The starting design was an antibody Fv modelled against a DUF3717 domain-containing protein from Betaproteobacteria, possibly a single domain of that protein. All structures and binding changes described here were computed predictions, not measurements.

Target sequence: MVFVSIQELEAAINYWRSQSPAVGEELHLCPEAAALAKPYALMIVQGSQRVPMDVLDGIAKTAIQIFLKNTHRN

Starting design: VH: QVQLQQSGPRLVRPSQTLSLTCAISGDSITNVLASWNWIRQSPSRGLEWLGYTYYVGRWHNDYAVSVKSRITVNPDTSRNQFTLQLNSVTPEDTALYYCARFSFFTEEQYWGQGTLVTVSS VL: QSALTQPASVSGSPGQSITISCTGTSSNIGGYEYVSWYQQHPDKAPKVLLYYVNERASGVSSRFSGSKSGNTASLTISGLQAEDQADYHCSSSKNKLTPVFGGGTKLTVL

Co-folded model of the target and the binder:
């Protein structure tokens, strides 16, 4: 089973923020960063360190897969 | 631009309930990356985090041990605001009270203007 | 009764460097990477200077730096200026949750 760590989620959110201009840092996230924000916040508040890739929604899953491919982490 | 505007009484009698309100503009109280905090400051104790509310799937709260038995922080989604209620106050609760938006993700913080509350007879 | 111990006051002259300490325990400063420093001028809310021990918030001068060793974090201000006269607060948290603060340090620039 493939897992995504909280550090990978954070890095993925930052990756997508750098790919898209935004007005106000957190207030106008691009769709990819926004889709990753909810699983990230859940992991913070639950104290979770990783989540299965397969439970992420489609936009979030695609967003993190593209991030991992483009940063040679696959 | 996020702004936090505080309101509430500035004088409270001992044993009564201190109630303050923080109105939010420029963000939603249901923003999944935000927590909505109350902090107070006094010369004897410095800055003291009291508690927060946040919305991740549902409403959550956490409170500092020192006030946990007396504190409630309530969100109001319809007015986009949150409140502090501190029961059974004593003169030791006299302080400058701030509301603040913290982020689970970035280091951006937004603080209200502060409300000096005096607990006195 | 602050969870983190800071000196009550420090002073320095313009152009000098000063260091403010923040001592906790292995259950906070010693165990967590999330240590922050705040600057607070009179009649203003605190403003974040440093986070993650030594990361500067947006717009913060490189004259401000931080470090951590064991259970003690330090804020160093080099090239002191008059506008650095303020209160400084340290804080520590686990995963940005439930912060605890130091008692604060008043910096006087003479």
């Amino acid at each position: 089973m493939v897992f995504v760590s909280i550090q990978e989620l954070e890095a993925a959110i930052n990756y997508w923020r750098s790919q898209s201009p935004a007005v106000g840092e957190e207030l106008h996230l691009c769709p990819e960063a926004a889709a990753l924000a909810k699983p990230y916040a859940l992991m913070i508040v639950q104290g979770s360190q990783r989540v299965p890739m397969d439970v992420l929604d489609g936009i979030a899953k695609t967003a993190i897969q593209i991030f991992l491919k483009n940063t040679h982490r696959n | 631009q996020v702004q936090l505007q505080q309101s509430g009484p500035r004088l409270v009698r001992p044993s009564q309930t201190l109630s303050l309100t923080c109105a939010i503009s420029g963000d939603s109280i249901t923003n999944v990356l935000a927590s909505w905090n109350w902090i107070r400051q006094s010369p004897s104790r410095g800055l003291e985090w009291l508690g927060y509310t946040y919305y991740v799937g549902r409403w959550h709260n956490d409170y500092a041990v020192s006030v946990k038995s007396r504190i409630t922080v309530n969100p109001d989604t319809s007015r986009n605001q949150f409140t502090l209620q501190l029961n059974s106050v004593t003169p030791e609760d006299t302080a400058l009270y701030y509301c603040a938006r913290f982020s689970f993700f970035t280091e951006e913080q937004y603080w209200g203007q502060g409300t000096l509350v005096t607990v006195s007879s | 009764q602050s969870a983190l111990t800071q000196p009550a006051s420090v002073s320095g002259s313009p152009g000098q460097s000063i260091t403010i300490s923040c001592t906790g325990t292995s259950s906070n400063i010693g165990g967590y990477e999330y240590v922050s420093w705040y600057q607070q001028h009179p009649d203003k809310a605190p403003k974040v200077l440093l986070y993650y021990v030594n990361e500067r918030a947006s717009g913060v001068s490189s004259r401000f730096s931080g470090s951590k060793s064991g259970n003690t974090a330090s804020l160093t201000i080099s090239g002191l200026q008059a506008e650095d006269q303020a209160d400084y607060h340290c804080s520590s948290s686990k995963n940005k949750l439930t912060p605890v603060f130091g008692g604060g340090t008043k910096l006087t620039v003479l």

Binder residues are marked HC (heavy chain) or LC (light chain), and numbering is sequential along each chain.

The Fv sat on a largely helical surface, mainly through its HC loops. In CDR-H3, HC Phe104 lay against target Ile44 and Val45, and HC Phe105 against target Glu10, Ile13, Asn14, Arg17 and Tyr40. HC Arg101, Ser103 and Thr106 made polar contacts with Glu26 in a target loop. CDR-H1, CDR-H2 and CDR-L3 added mostly nonpolar contacts, chiefly between target Ala37 and Val45. This design served as the first lead.

## Step 1: HC R101N

The HC R101N variant was assessed, and its predicted binding was far weaker than that of the current lead. HC Arg101 in CDR-H3 had formed a salt bridge with target Glu26, which the shorter, neutral asparagine could not reproduce. That loss was a plausible cause, although the variant could not be placed reliably on the target. The edit was dropped.

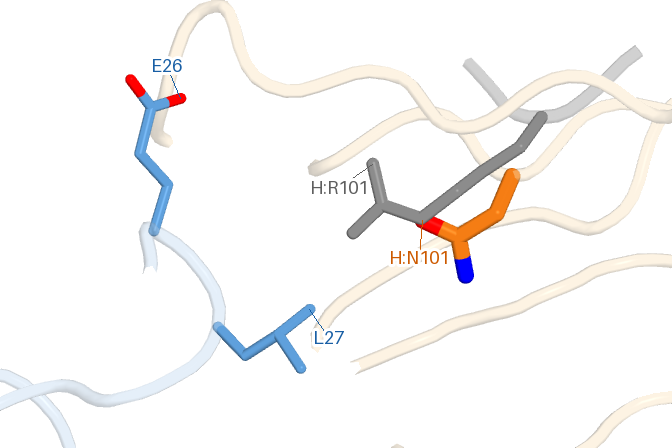
HC R101N near target Glu26 and Leu27, with the old side chain in gray, the new one in orange and target residues in blue. In every panel, a dashed line is a polar contact in that particular model; a bond that most other predictions lack is treated as absent in the text.

## Step 2: HC S103N

HC S103N, when placed in the current lead, shifted predicted binding very unfavorably and was not kept. HC Ser103 had hydrogen-bonded to target Glu26. Asparagine can also donate a hydrogen bond, but its larger amide may not have fitted where the hydroxyl did. No dependable model of the complex was available to confirm this.

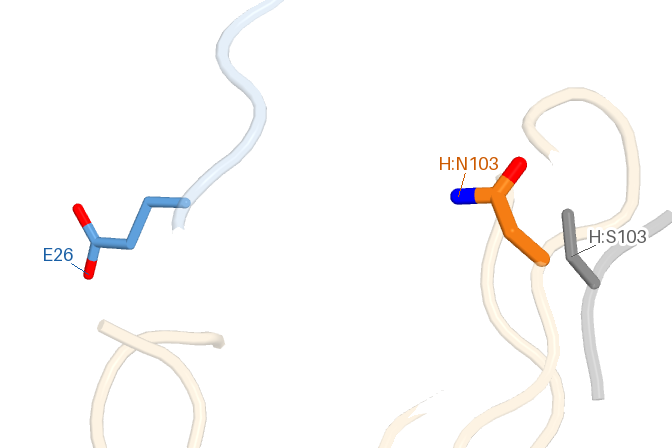
HC S103N beside target Glu26.

## Step 3: HC L33F/T106R

HC L33F/T106R was predicted to leave the binder far less able to bind the target. HC Leu33 in CDR-H1 had rested on target Ala37, while HC Thr106 in CDR-H3 had both touched and hydrogen-bonded to target Glu26. Each replacement added bulk, so crowding may have outweighed any attraction between arginine and glutamate. The binding mode was uncertain and neither edit could be blamed individually; both were discarded.

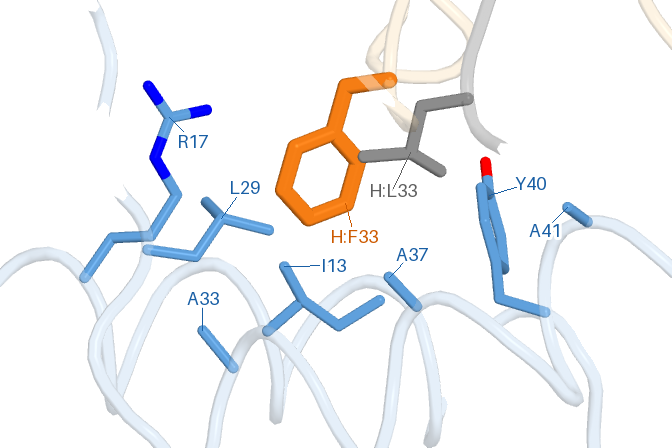
HC L33F among target residues including Leu29, Ala37, Tyr40 and Ala41.

## Step 4: HC F104L

Carrying HC F104L, the binder was essentially unchanged in predicted binding relative to the current lead. HC Phe104 had contacted target Ile44 and Val45 and made a backbone hydrogen bond to target Tyr40. The leucine lay against target Ala41 and Ile44 without that bond. Elsewhere, HC His60 met target Val45, and HC Glu108 came near the like-charged target Glu26. These gains and losses appeared to balance, and the lead stayed as it was.

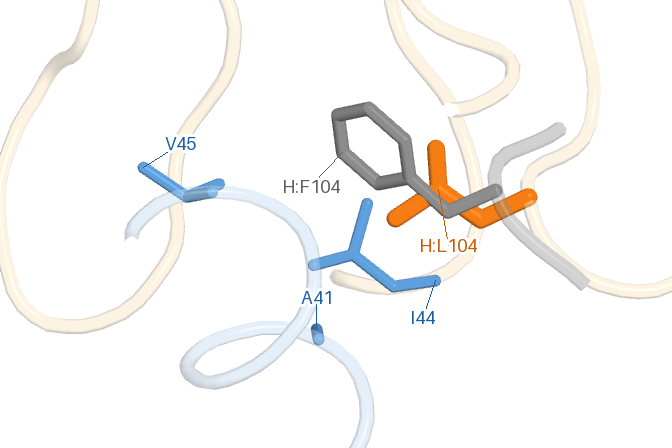
HC F104L with target Ala41, Ile44 and Val45.

## Step 5: HC F104R

The HC F104R variant's predicted affinity for the target decreased sharply, and the edit was rejected. No reliable bound arrangement emerged. Because the phenylalanine had faced target Ile44 and Val45, and leucine had been tolerated, the likely difficulty was placing a long, charged side chain on a hydrophobic patch.

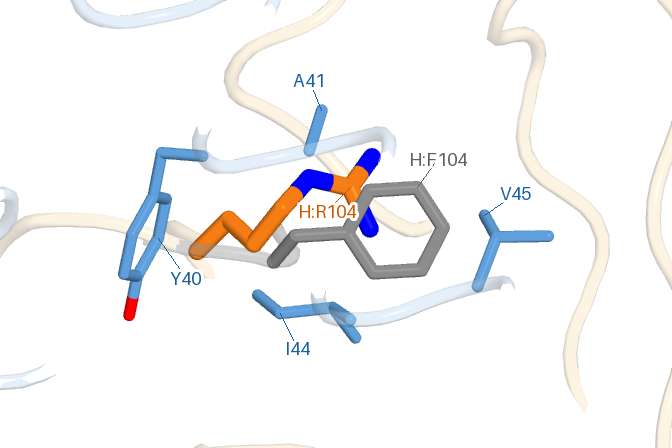
HC F104R with target Tyr40, Ala41, Ile44 and Val45.

## Step 6: HC V56A/F104Y

For the HC V56A/F104Y variant, computed binding was far weaker than that of the current lead. HC Val56 in CDR-H2 had covered target Ala41 and Leu42, and alanine offered less nonpolar surface. Tyrosine at HC 104 added a hydroxyl to a ring that had faced hydrophobic residues. Either change could have been costly, but the modelled complex was too uncertain to tell. Neither was retained.

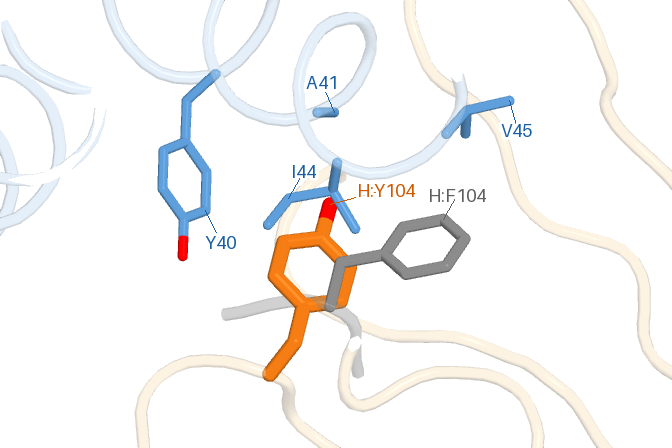
HC F104Y with target Tyr40, Ala41, Ile44 and Val45.

## Step 7: HC F104L/F105I

Introducing HC F104L/F105I into the current lead produced a large favorable shift in predicted binding, and both edits were carried forward. HC Leu104 kept the backbone hydrogen bond to target Tyr40 and the contact with Ile44, while HC Val56 and His60 took over target Val45. HC Ile105 retained target Glu10, Ile13, Asn14 and Tyr40, gave up Arg17 and added a backbone hydrogen bond to Asn14. HC Glu108 again approached target Glu26.

Since HC F104L alone had been neutral, the gain depended on adding HC F105I. The smaller aliphatic pair may have let CDR-H3 seat better against the helices.

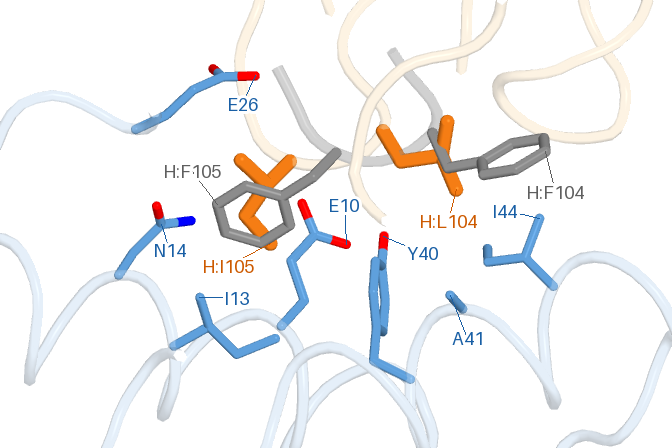
HC F104L/F105I with target residues including Glu10, Ile13, Asn14, Tyr40 and Ile44.

## Step 8: HC Y54I

HC Y54I was predicted to make the binder better able to bind than the current lead, and it was adopted. HC Tyr54 in CDR-H2 had leaned on target Val45, whereas isoleucine only grazed it. The contact of HC Val56 with target Val45 also disappeared, as did the backbone hydrogen bond from HC Ile105 to target Asn14. The contacts therefore did not explain the gain, though removing a bulky ring may have eased the overall fit.

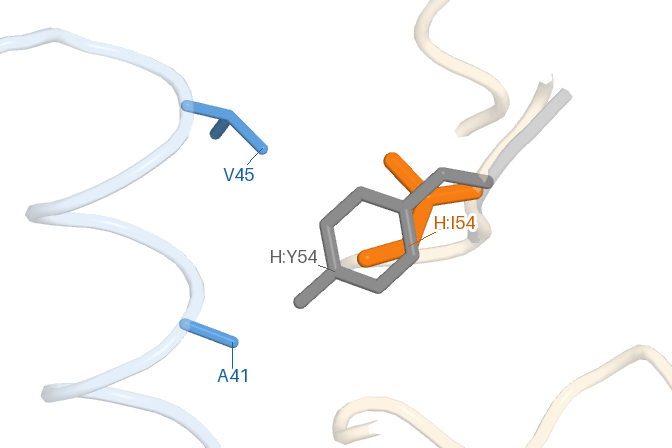
HC Y54I near target Ala41 and Val45.

## Step 9: HC I105L/Q109L

With HC I105L/Q109L, the binder was about level with the current lead in modelled binding. HC Leu105 kept target Ile13 and Tyr40 but exchanged Glu10 and Asn14 for Arg17. HC 109, also in CDR-H3, had no consistent target contact as either residue. HC Val32 gained target Ala41, and HC Ile54 and Val56 gained target Val45, while LC Tyr52 lost a hydrogen bond to target Glu10. An aliphatic residue of the same size thus seemed acceptable at HC 105, but neither edit was taken up.

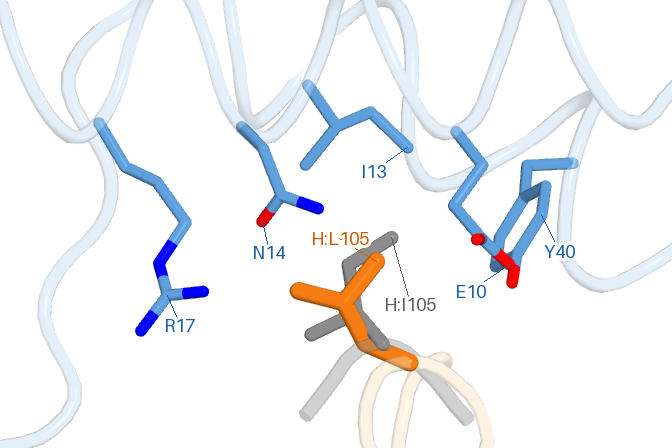
HC I105L with target Glu10, Ile13, Asn14, Arg17 and Tyr40.

## Step 10: HC H60Y

The HC H60Y variant's predicted affinity was maintained at about that of the current lead. HC His60 in CDR-H2 had touched target Val45. Tyrosine preserved this contact, reached target Leu42 and hydrogen-bonded to target Gln46. The additions brought no evident benefit, perhaps because a hydrogen bond at the rim of an interface largely replaces one to water. Histidine was retained.

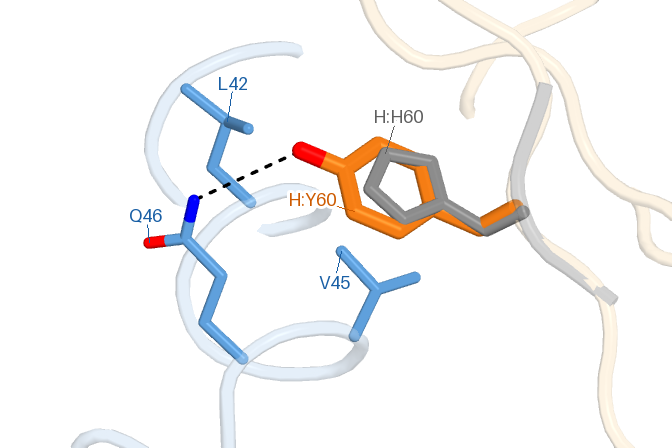
HC H60Y with target Leu42, Val45 and Gln46.

## Step 11: HC G57D

The variant assessed here was HC G57D, and its predicted binding was on par with that of the current lead. HC Gly57 in CDR-H2 had only brushed target Lys38. The aspartate lay against target Leu42 and formed no salt bridge with the lysine. The position seemed to have room for a side chain without profiting from this one, and the edit was not kept.

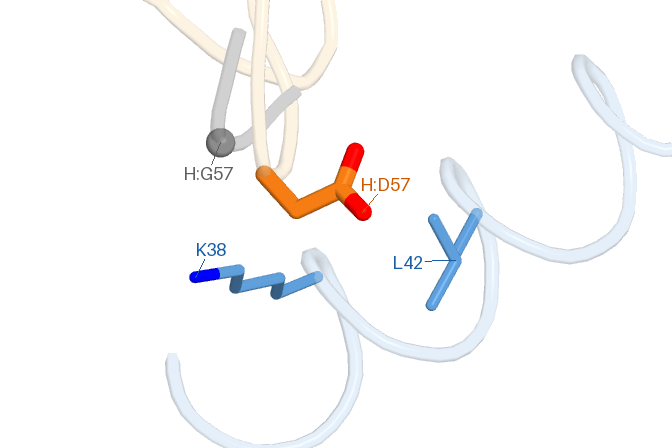
HC G57D near target Lys38 and Leu42.

## Step 12: HC L104F/LC N95Y

HC L104F/LC N95Y, when placed in the current lead, caused a large unfavorable shift in predicted binding. HC Phe104 still met target Ala41 and Ile44 and now pressed on Tyr40, but lacked the backbone hydrogen bond to it. In CDR-L3, LC Asn95 had scarcely reached target Ile44, whereas tyrosine contacted both Ile6 and Ile44.

Meanwhile, HC Ile105 left target Glu10 and Asn14 for Arg17, and HC Leu33 lost target Tyr40. The added bulk may have displaced CDR-H3, although this variant could not separate the edits. Both were dropped.

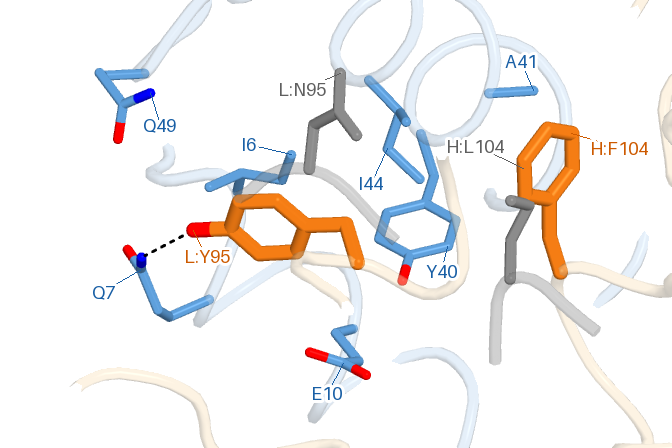
HC L104F/LC N95Y with target residues including Ile6, Glu10, Tyr40, Ala41 and Ile44.

## Step 13: HC I105F/E108Y

HC I105F/E108Y was predicted to leave the binder less able to bind than the current lead. HC Phe105 kept target Ile13, Asn14 and Tyr40 but lost Glu10, and HC Leu33 lost target Tyr40. Further along CDR-H3, HC Tyr108 removed a negative charge near target Glu26, contacted Glu25 and Glu26, and hydrogen-bonded to the Glu25 backbone. HC Glu107 also gained a salt bridge with target Arg17.

A decline despite these apparently helpful changes was consistent with a preference for an aliphatic residue at HC 105, although neither edit was isolated here. The lead was unchanged.

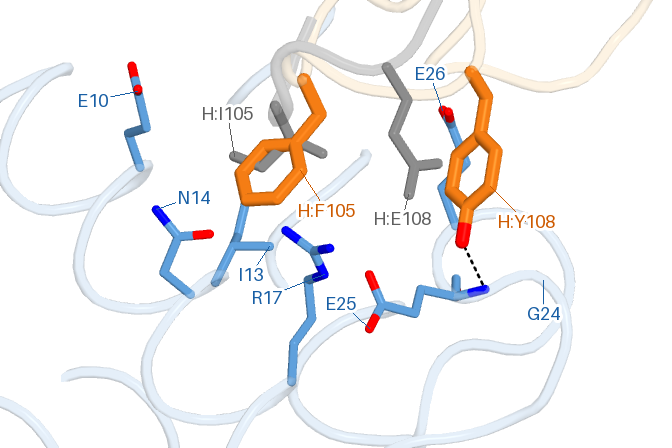
HC I105F/E108Y with target residues including Glu10, Asn14, Arg17, Glu25 and Glu26.

## Step 14: HC V32A/H60Y

Carrying HC V32A/H60Y, the binder was impaired in predicted binding relative to the current lead, and the pair was set aside. HC Val32 in CDR-H1 had rested on target Ala37, whereas alanine only skimmed target Ala41. HC Tyr60 kept target Val45 and again bonded to Gln46. Among other rearrangements, HC Leu104 lost its backbone hydrogen bond to target Tyr40, HC Leu33 lost contact with the same residue, and HC Ile105 traded target Glu10 for Leu29. As HC H60Y alone had been neutral, shortening HC Val32 was the likelier cause.

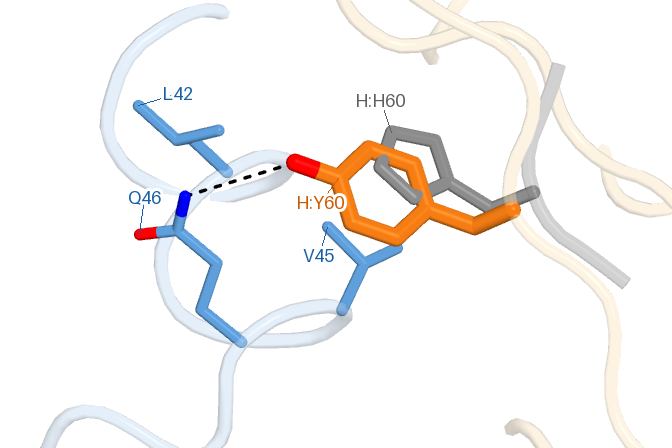
HC H60Y beside target Leu42, Val45 and Gln46.

## Step 15: HC L104F

The HC L104F variant's computed affinity fell far below that of the current lead, so leucine was retained. Phenylalanine preserved the backbone hydrogen bond to target Tyr40 and the contacts with Ala41 and Ile44, and added packing against Tyr40. As in step 12, however, HC Ile105 moved from target Glu10 and Asn14 to Arg17.

This edit was therefore enough for a large loss without LC N95Y. Phenylalanine and leucine had been interchangeable in the starting design, so the ring's cost evidently depended on its surroundings, perhaps because it unseated HC Ile105.

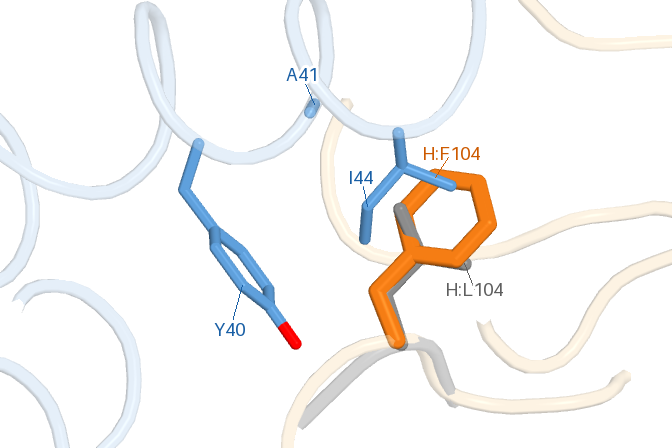
HC L104F with target Tyr40, Ala41 and Ile44.

## Step 16: HC H60Y/LC E55K

For HC H60Y/LC E55K, predicted binding was comparable to that of the current lead. HC Tyr60 again maintained contact with target Val45 and added a hydrogen bond to Gln46. LC 55 in CDR-L2 made no persistent target contact as glutamate or lysine, which probably explained why the charge reversal mattered little. Neither edit was carried forward.

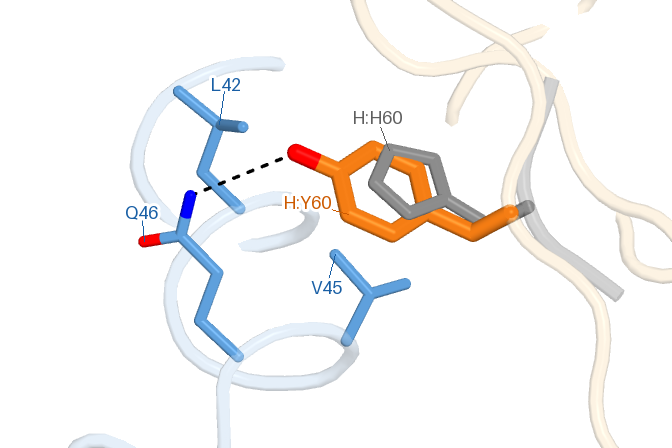
HC H60Y near target Leu42, Val45 and Gln46.

## The best design and the target's preferences

The best design overall was the lead from step 8, HC Y54I/F104L/F105I. Its predicted binding was far stronger than that of the starting design, and its interface was modelled with confidence.

Best design: VH: QVQLQQSGPRLVRPSQTLSLTCAISGDSITNVLASWNWIRQSPSRGLEWLGYTIYVGRWHNDYAVSVKSRITVNPDTSRNQFTLQLNSVTPEDTALYYCARFSLITEEQYWGQGTLVTVSS VL: QSALTQPASVSGSPGQSITISCTGTSSNIGGYEYVSWYQQHPDKAPKVLLYYVNERASGVSSRFSGSKSGNTASLTISGLQAEDQADYHCSSSKNKLTPVFGGGTKLTVL

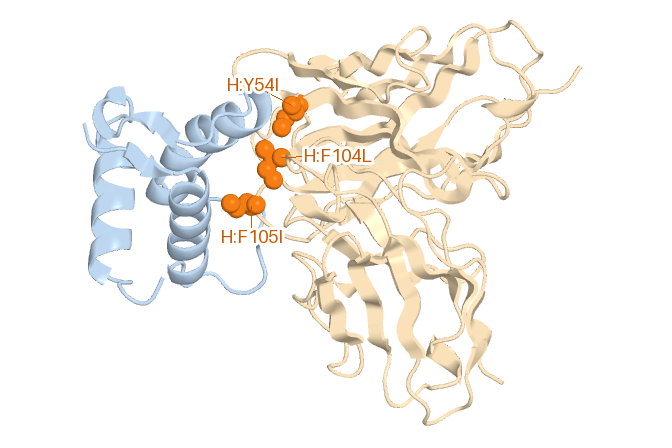
The whole final complex, with the target in pale blue, the binder in pale orange and the HC Y54I/F104L/F105I side chains as orange spheres.

The predictions favored medium-sized aliphatic side chains in CDR-H3, working as a pair. HC Leu104 lay on target Ala41 and Ile44 with a backbone hydrogen bond to Tyr40, and HC Ile105 lay on target Glu10, Ile13, Asn14 and Tyr40. Leucine also appeared acceptable at HC 105, and isoleucine was preferred to tyrosine at HC 54.

Around this pair, HC Val32, Leu33, Val56 and His60 and LC Leu97 covered the hydrophobic helix face from target Ala37 to Val45, and HC Val2 met target Leu27. Polar support came from LC Tyr52, hydrogen-bonded to target Glu10, and LC Lys96, which formed a salt bridge with that glutamate and a hydrogen bond to target Tyr40. The predictions also favored HC Arg101 and Ser103 over asparagine in the starting design, although their bonds to target Glu26 were not seen in the best one.

The changes to avoid, by these predictions, were arginine at HC 104 and, once the neighboring isoleucine was present, phenylalanine there. Alanine at HC 32 or 56, tyrosine at HC 104, and the HC L33F/T106R and I105F/E108Y pairs were also disfavored, though only on the evidence of combined edits. Extra contacts from HC 57 or 60 brought no predicted gain, suggesting that the fit of the central aliphatic pair mattered more than a wider interface.